The target is an N-acetyltransferase from Haloarculaceae: MPGPVFCHSERLTYRLVDEGDYEFVRSNWNNPHVWRRMPINEALSRDGIAEWVEADETMHLLVCSDDDPETPLGLVYLFDIAPRSGHAELGYWLVPEAQGQGYATEAVDRCLQFAFGDQRLHKVIARIFAANGPSRRVVERFDFREEGRLREYHYTDGEYRDLLIYGLLSSEWDSA

The starting binder is a nanobody, numbered sequentially along its chain: EVQLVESGGGLVQAGGSLRLSCVASGITISEKVSAWYRQPPGNERDWVATIYRNMTAYADSVKGRFTVSRDNAKNTLYLQMNSLEPEDTATYYCWDDSEKIWGQGTLVTVSS

Backbone model:
């Protein structure tokens, strides 16, 4: 059984990750369409996914379309949530067939509403490979500012890649 | 045996407030997803609000005006509705994911 519905946006339904979803998350997390585009160094086992999903300082939402809410299209999540200092890091990915349809923008917006509206965080950051134009455009639509560039920070797919650090303050966020 | 019973609906003028209750029996709601939905006359059931542990989420149309909460000792889910508008007129249902059940609904009518 897929996890329970948590919230909705215009075209998307967001579900909590449950045991029935672990294989979807694991197989996509370990697939080149994710790890080549994201700063991750290690594959996750099924037990590793369970621990990651259940970690106290994280929130994970499966992205599903309203038209077929039982079939997940990707994941949007906050991690390294620091309640006292009021910051967290945003991550997301979509399966290839769900890309290019504005779903990433819609999912990120929903996640920011949770971070700033419900959790009352002060700041959200995102780390994005400099070469990942699509992900950069998504966060830039929300007025994230580039705050740093870590040169040759990540080794993936046979080369060293620059990692950009983007930040958004709660005072700069304007929910649509 | 397992059921959710909503109450607290009624007629209220625009700008008013109501507090809906959803009492659970045969199940415990404290650590599962619980939600409020509403069905305006002649329309489909729309999501209103969700609570899970310390996390809440709201539909855009009610954000800032409605607050979802629960009282574990009373096994009860609440919806505090403030600054009510005629567009809030609907039958309100609670949902519990543990047994995947709906309540029977409580009607809220907001007059102008």
């Amino acid at each position: 059984m897929p996890g329970p519905v948590f919230c909705h946006s215009e075209r998307l339904t967001y579900r909590l990750v449950d045991e029935g979803d672990y294989e979807f998350v694991r197989s996509n997390w370990n697939n080149p369409h994710v790890w080549r585009r994201m700063p991750i160094n290690e594959a996750l086992s099924r037990d590793g996914i369970a621990e990651w999903v259940e970690a106290d300082e994280t929130m994970h939402l499966l992205v599903c379309s309203d038209d077929d809410p039982e079939t997940p299209l990707g994941l949007v999540y906050l991690f390294d949530i620091a309640p006292r200092s009021g910051h967290a890091e945003l991550g997301y990915w979509l399966v290839p067939e769900a890309q290019g349809q504005g779903y990433a923008t819609e999912a990120v917006d929903r996640c920011l509403q949770f971070a700033f509206g419900d959790q009352r965080l002060h700041k959200v950051i995102a780390r994005i490979f400099a070469a990942n134009g699509p992900s950069r455009r998504v966060v830039e639509r929300f007025d994230f500012r580039e705050e740093g560039r870590l040169r040759e920070y990540h080794y993936t797919d046979g080369e060293y890649r620059d990692l950009l650090i983007y930040g958004l303050l709660s005072s700069e966020w304007d929910s649509a | 045996e397992v059921q959710l019973v909503e109450s607290g609906g009624g007629l209220v003028q625009a700008g008013g407030s109501l507090r809906l209750s959803c009492v659970a029996s045969g199940i415990t709601i404290s650590e599962k997803v619980s939600a409020w939905y509403r069905q305006p006359p002649g329309n489909e059931r729309d999501w209103v609000a969700t609570i899970y542990r310390n996390m809440t989420a709201y539909a855009d149309s009610v954000k800032g005006r409605f607050t979802v909460s629960r009282d574990n000792a009373k096994n009860t889910l609440y919806l505090q509705m403030n600054s009510l508008e005629p567009e809030d007129t609907a039958t309100y249902y609670c949902w519990d994911d543990s047994e995947k059940i709906w309540g029977q609904g409580t009607l809220v009518t907001v007059s102008s």

All structures and binding outcomes here come from computation, and none has been measured.

Problem: Binder K100, in CDR3, only grazes target M1. Does K100D reduce the predicted affinity?

Solution: Yes, it reduces it. The aspartate finds no lasting contact. The charge reversal may matter, but so faint an original contact explains little. The starting design remains the parent, the best so far.

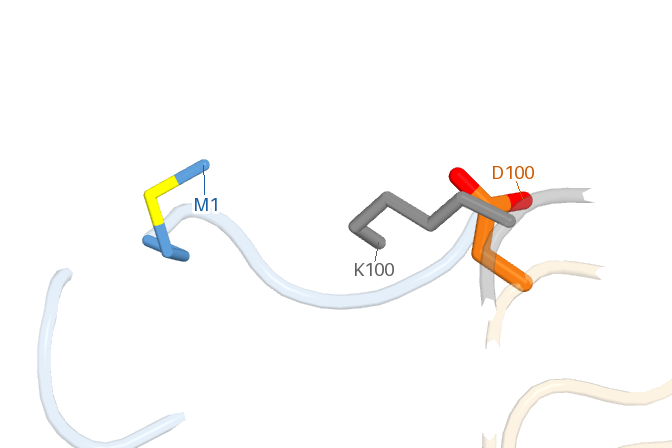
K100D near target M1, with the old side chain gray, the new one orange and target residues blue. The close-ups each come from a single predicted structure, whose polar contacts are dashed; the text counts only contacts that most of the models share.

Problem: In CDR2, binder Y52 rests on target F6 and L16, and binder A57 also touches F6. After Y52V and A57R, is the binder predicted to attach better?

Solution: No, far less well, and no reliable pose emerges. Losing the ring could uncover a hydrophobic patch, or arginine could crowd it, but this round cannot separate the two.

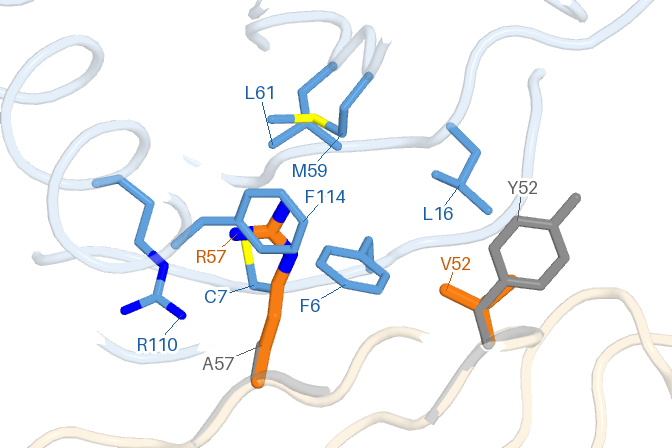
Y52V and A57R laid onto the parent's pose, with target residues including F6, L16 and F114.

Problem: Beside Y52, binder M55 lies against target F6, M59 and F114. Y52I with M55V would impair recognition in the model. True?

Solution: True, severely, and the binder's placement becomes uncertain. Both replacements are hydrophobic, but they are short and branch close to the backbone, so they may not reach the surface that tyrosine and methionine cover. Either could be responsible.

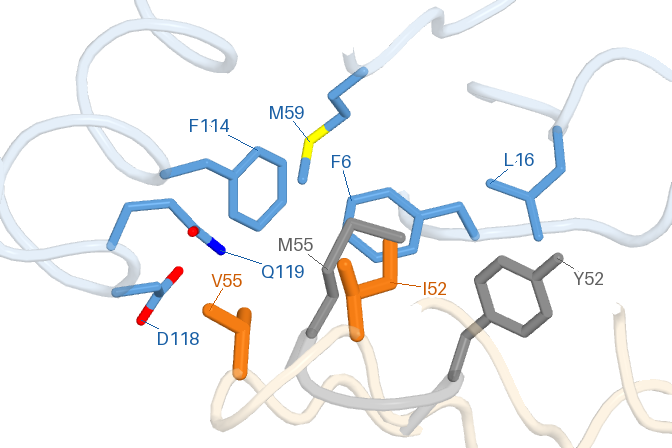
Y52I and M55V with target residues including F6, L16, M59 and F114.

Problem: Binder T50, in CDR2, touches target F6 and hydrogen-bonds to its backbone. What is the computed verdict on T50S?

Solution: Favourable: predicted binding improves. Serine keeps both interactions, and binder V33 now reaches target F6 and L16. Dropping a methyl group while keeping the hydroxyl probably lets the surfaces settle closer. T50S joins the parent.

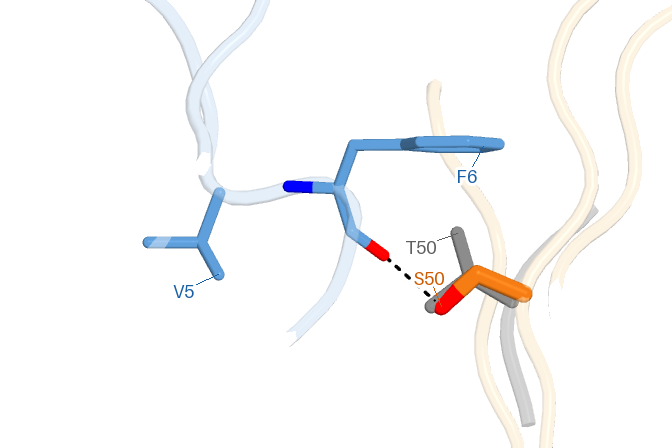
T50S beside target V5 and F6.

Problem: Binder Y52 still leans on target F6 and L16. True or false: the Y52L variant is predicted to bind less tightly than the parent.

Solution: True. Leucine touches the same residues, but binder V33 loses target L16. A flat ring seems to fit here better than a branched aliphatic chain, so tyrosine stays.

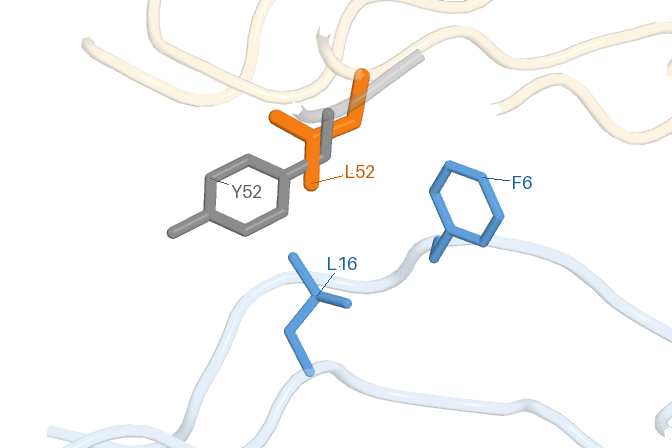
Y52L with target F6 and L16.

Problem: In the parent, binder M55 contacts target F6 and M59, and binder A57 contacts F6. Is the variant with M55Y and A57K a stronger binder in the model?

Solution: No, much weaker, with no trustworthy pose. A rigid ring and a long, charged chain arrive together at a hydrophobic patch. Crowding or buried charge is plausible, though neither swap can be singled out.

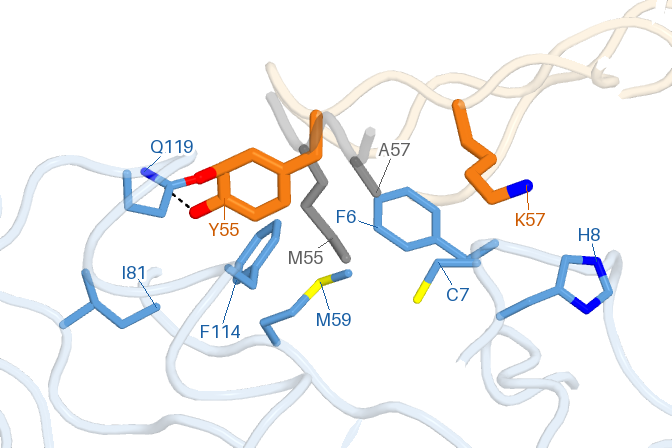
M55Y and A57K with target residues including F6, M59 and F114.

Problem: Binder Y58, in CDR2, uses its backbone to hydrogen-bond with target R110. Does Y58E lower the expected affinity?

Solution: Yes, it does. Glutamate lands close to target D118, and the two negative charges probably repel. Binder T56 gains a hydrogen bond to D118, but framework Y37 loses one to target H8. The parent is unchanged.

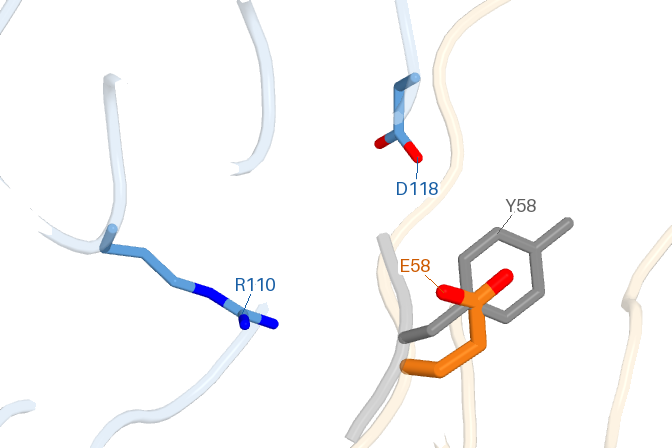
Y58E with target R110 and D118.

Problem: Binder D97, in CDR3, touches target P4 and hydrogen-bonds to the backbone of target V5. After D97I, does the modelled binder attach better?

Solution: No, much less well. Isoleucine keeps the P4 contact but cannot form that bond. Binder V33 also loses target F6, and binder Y37 its bond to target H8, suggesting that the bulky, nonpolar branch unsettles the surrounding interface.

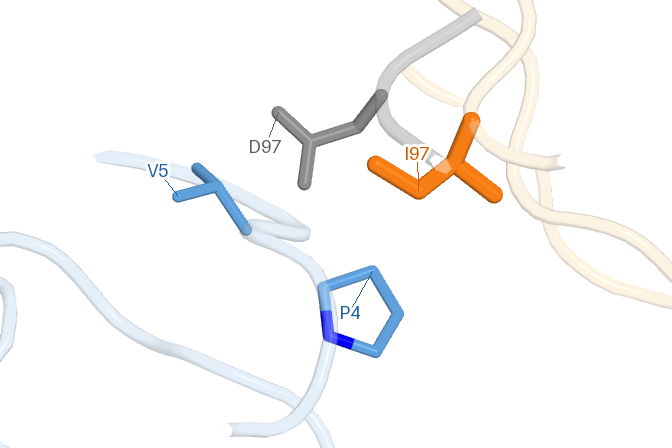
D97I beside target P4 and V5.

Problem: Binder R53, in CDR2, just brushes target E54. R53N would impair predicted recognition. True?

Solution: True, and by a wide margin. Asparagine makes no stable contact. The lost touch hardly explains so large a drop, but arginine's reach and positive charge may suit the acidic loop around target E54 and D56. Arginine stays.

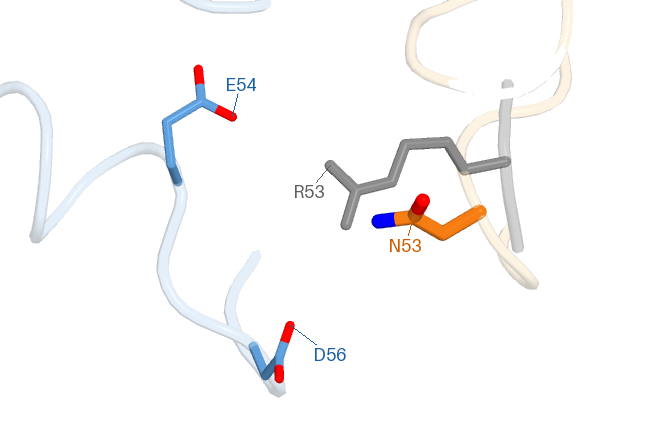
R53N near target E54 and D56.

Problem: Binder Y58 still has its backbone bond to target R110. What is the model's verdict on Y58H?

Solution: Favourable, with stronger predicted binding. Histidine retains that bond and adds one to target D118. It can donate a hydrogen bond to the carboxylate that glutamate presumably repels, which would account for both results. Y58H is carried forward alongside T50S.

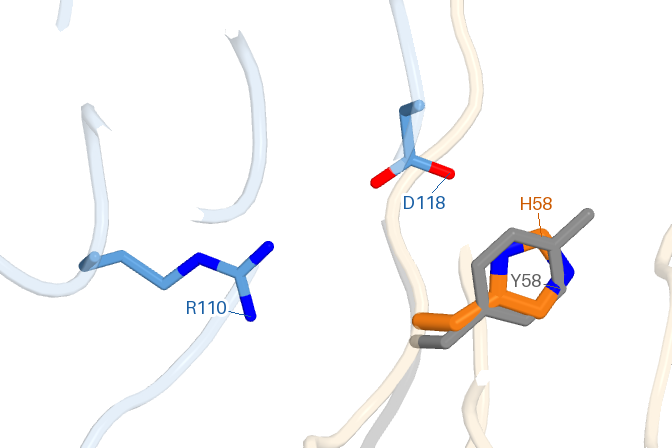
Y58H with target R110 and D118.

Problem: Binder A59, at the end of CDR2, is only lightly in contact with target R110. True or false: A59Y is expected to bind less tightly than the parent.

Solution: True. Tyrosine likewise only skims R110, so its extra bulk adds no useful contact. The contacts do not reveal why it does worse, and alanine stays.

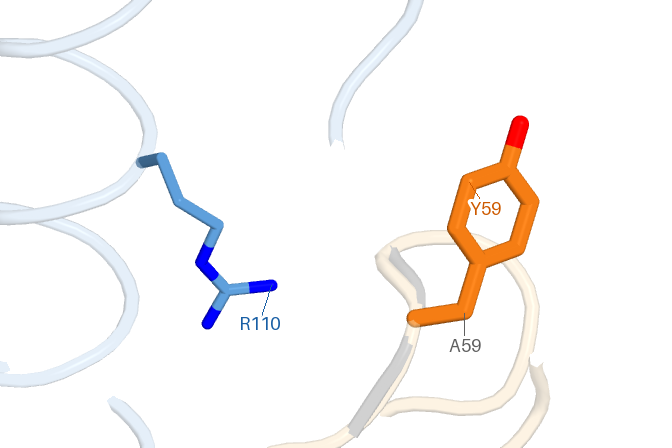
A59Y near target R110.

Problem: Binder T56, in CDR2, hydrogen-bonds to target D118, while binder D97 sits against target P4. Do T56G and D97S together make a stronger predicted binder?

Solution: Yes, stronger. The glycine backbone bonds to target Q119, and serine keeps the P4 contact. Binder Y52 now reaches target M59, binder M55 meets target Q119, and binder R53 bonds to the backbone of target E54. Glycine may let CDR2 nestle closer, while serine stays small and polar, unlike isoleucine. The credit belongs to the pair, and both enter the parent.

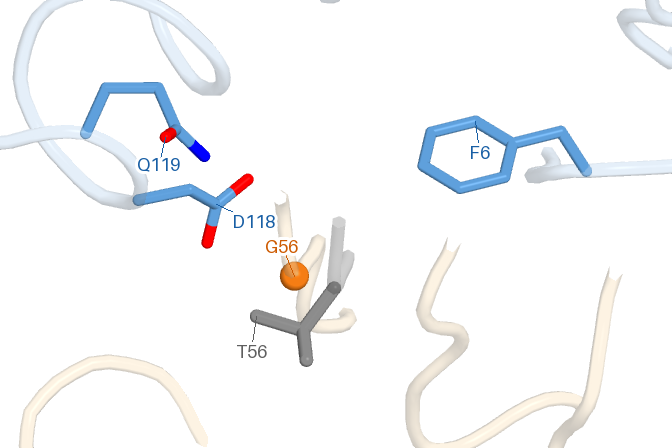
T56G with target F6, D118 and Q119.

Problem: Binder I51, in CDR2, scarcely meets target F6, while binder A57 lies against target F6 and F114. Do I51R and A57P reduce the computed affinity?

Solution: Yes, and the pose shifts. Arginine remains marginal, while proline touches target F6, C7 and D118. Binder K32 trades its salt bridge with target D18 for bonds to the target backbone at V53, A55 and T58. Binder V33 loses target P4, and binder Y37 its bond to target H8. Either swap might distort CDR2, and neither is kept.

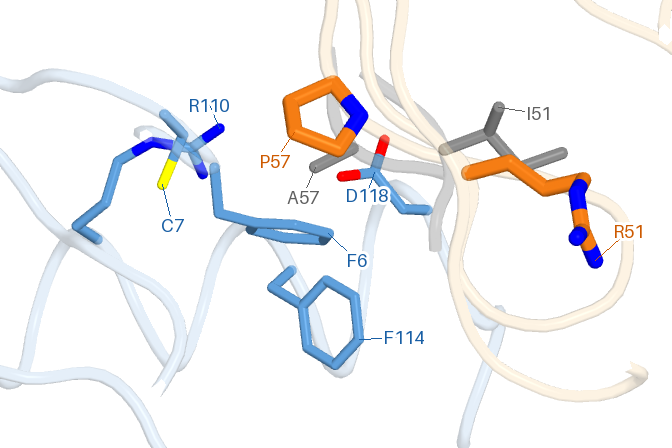
I51R and A57P with target F6, C7, R110, F114 and D118.

Problem: The backbone of binder G56 hydrogen-bonds to target Q119. With G56N, is attachment predicted to be better than before?

Solution: No, it is worse. Asparagine only grazes target F6, F114, D118 and Q119. The backbone bond goes, as do the contacts that binder Y52, R53 and M55 gained when glycine arrived. This supports the idea that a side chain here holds the loop away from the target, so glycine stays.

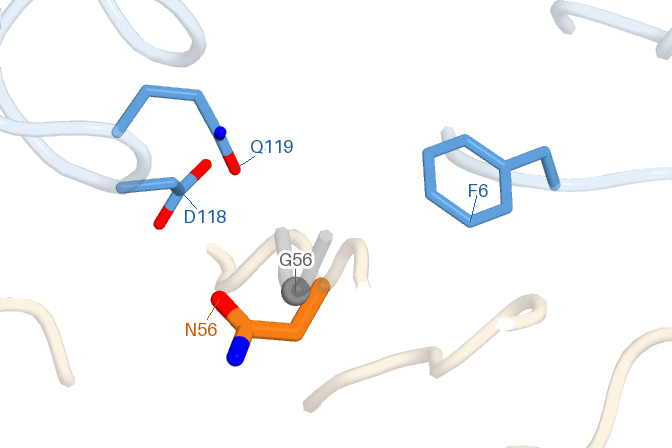
G56N with target F6, D118 and Q119.

Problem: Binder Y52 now covers target F6, L16 and M59. Y52H would impair modelled recognition. True?

Solution: Not true; predicted recognition stays about level. Histidine touches the same residues, and binder W95 picks up target P4. Since histidine holds up where leucine falls short, a flat aromatic ring probably matters more than hydrophobicity alone. With no clear gain, the parent keeps tyrosine.

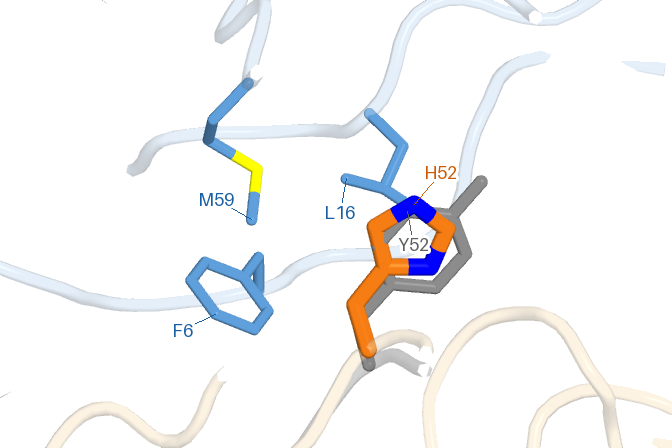
Y52H with target F6, L16 and M59.

The best design overall carries T50S, T56G, Y58H and D97S. It has a confidently modelled interface and is predicted to bind far better than the starting nanobody: EVQLVESGGGLVQAGGSLRLSCVASGITISEKVSAWYRQPPGNERDWVASIYRNMGAHADSVKGRFTVSRDNAKNTLYLQMNSLEPEDTATYYCWDSSEKIWGQGTLVTVSS

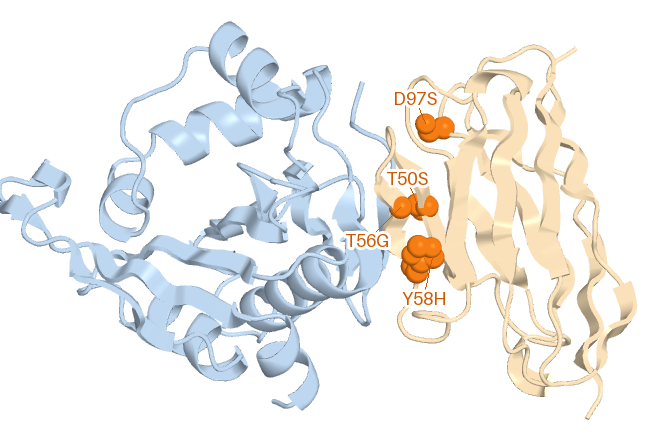
The whole final complex, with the target pale blue, the binder pale orange and the side chains that differ from the start as orange spheres.

The predictions favour a close fit around target F6 and its hydrophobic neighbours L16, M59 and F114, with CDR2 carrying most of the interface. In the binder, that means a small hydroxyl-bearing residue at 50, an aromatic ring at 52 and glycine at 56. V33, M55 and A57 complete this surface, although the evidence for keeping the last two comes only from paired swaps.

Around that core, the predictions favour arginine at binder 53 for the target's acidic loop, histidine at 58 for target D118, alanine at 59, lysine at 100, and a small polar residue at 97 beside target P4. Further support comes from binder K32 pairing with target D18, and from the framework, where Y37 bonds to target H8, W47 rests on target C7 and H8, and K63 bonds to target Q113. The changes to avoid, by these predictions, are negative charge facing target D118, a branched aliphatic chain at binder 52 or 97, and added bulk or charge at binder 55 to 57.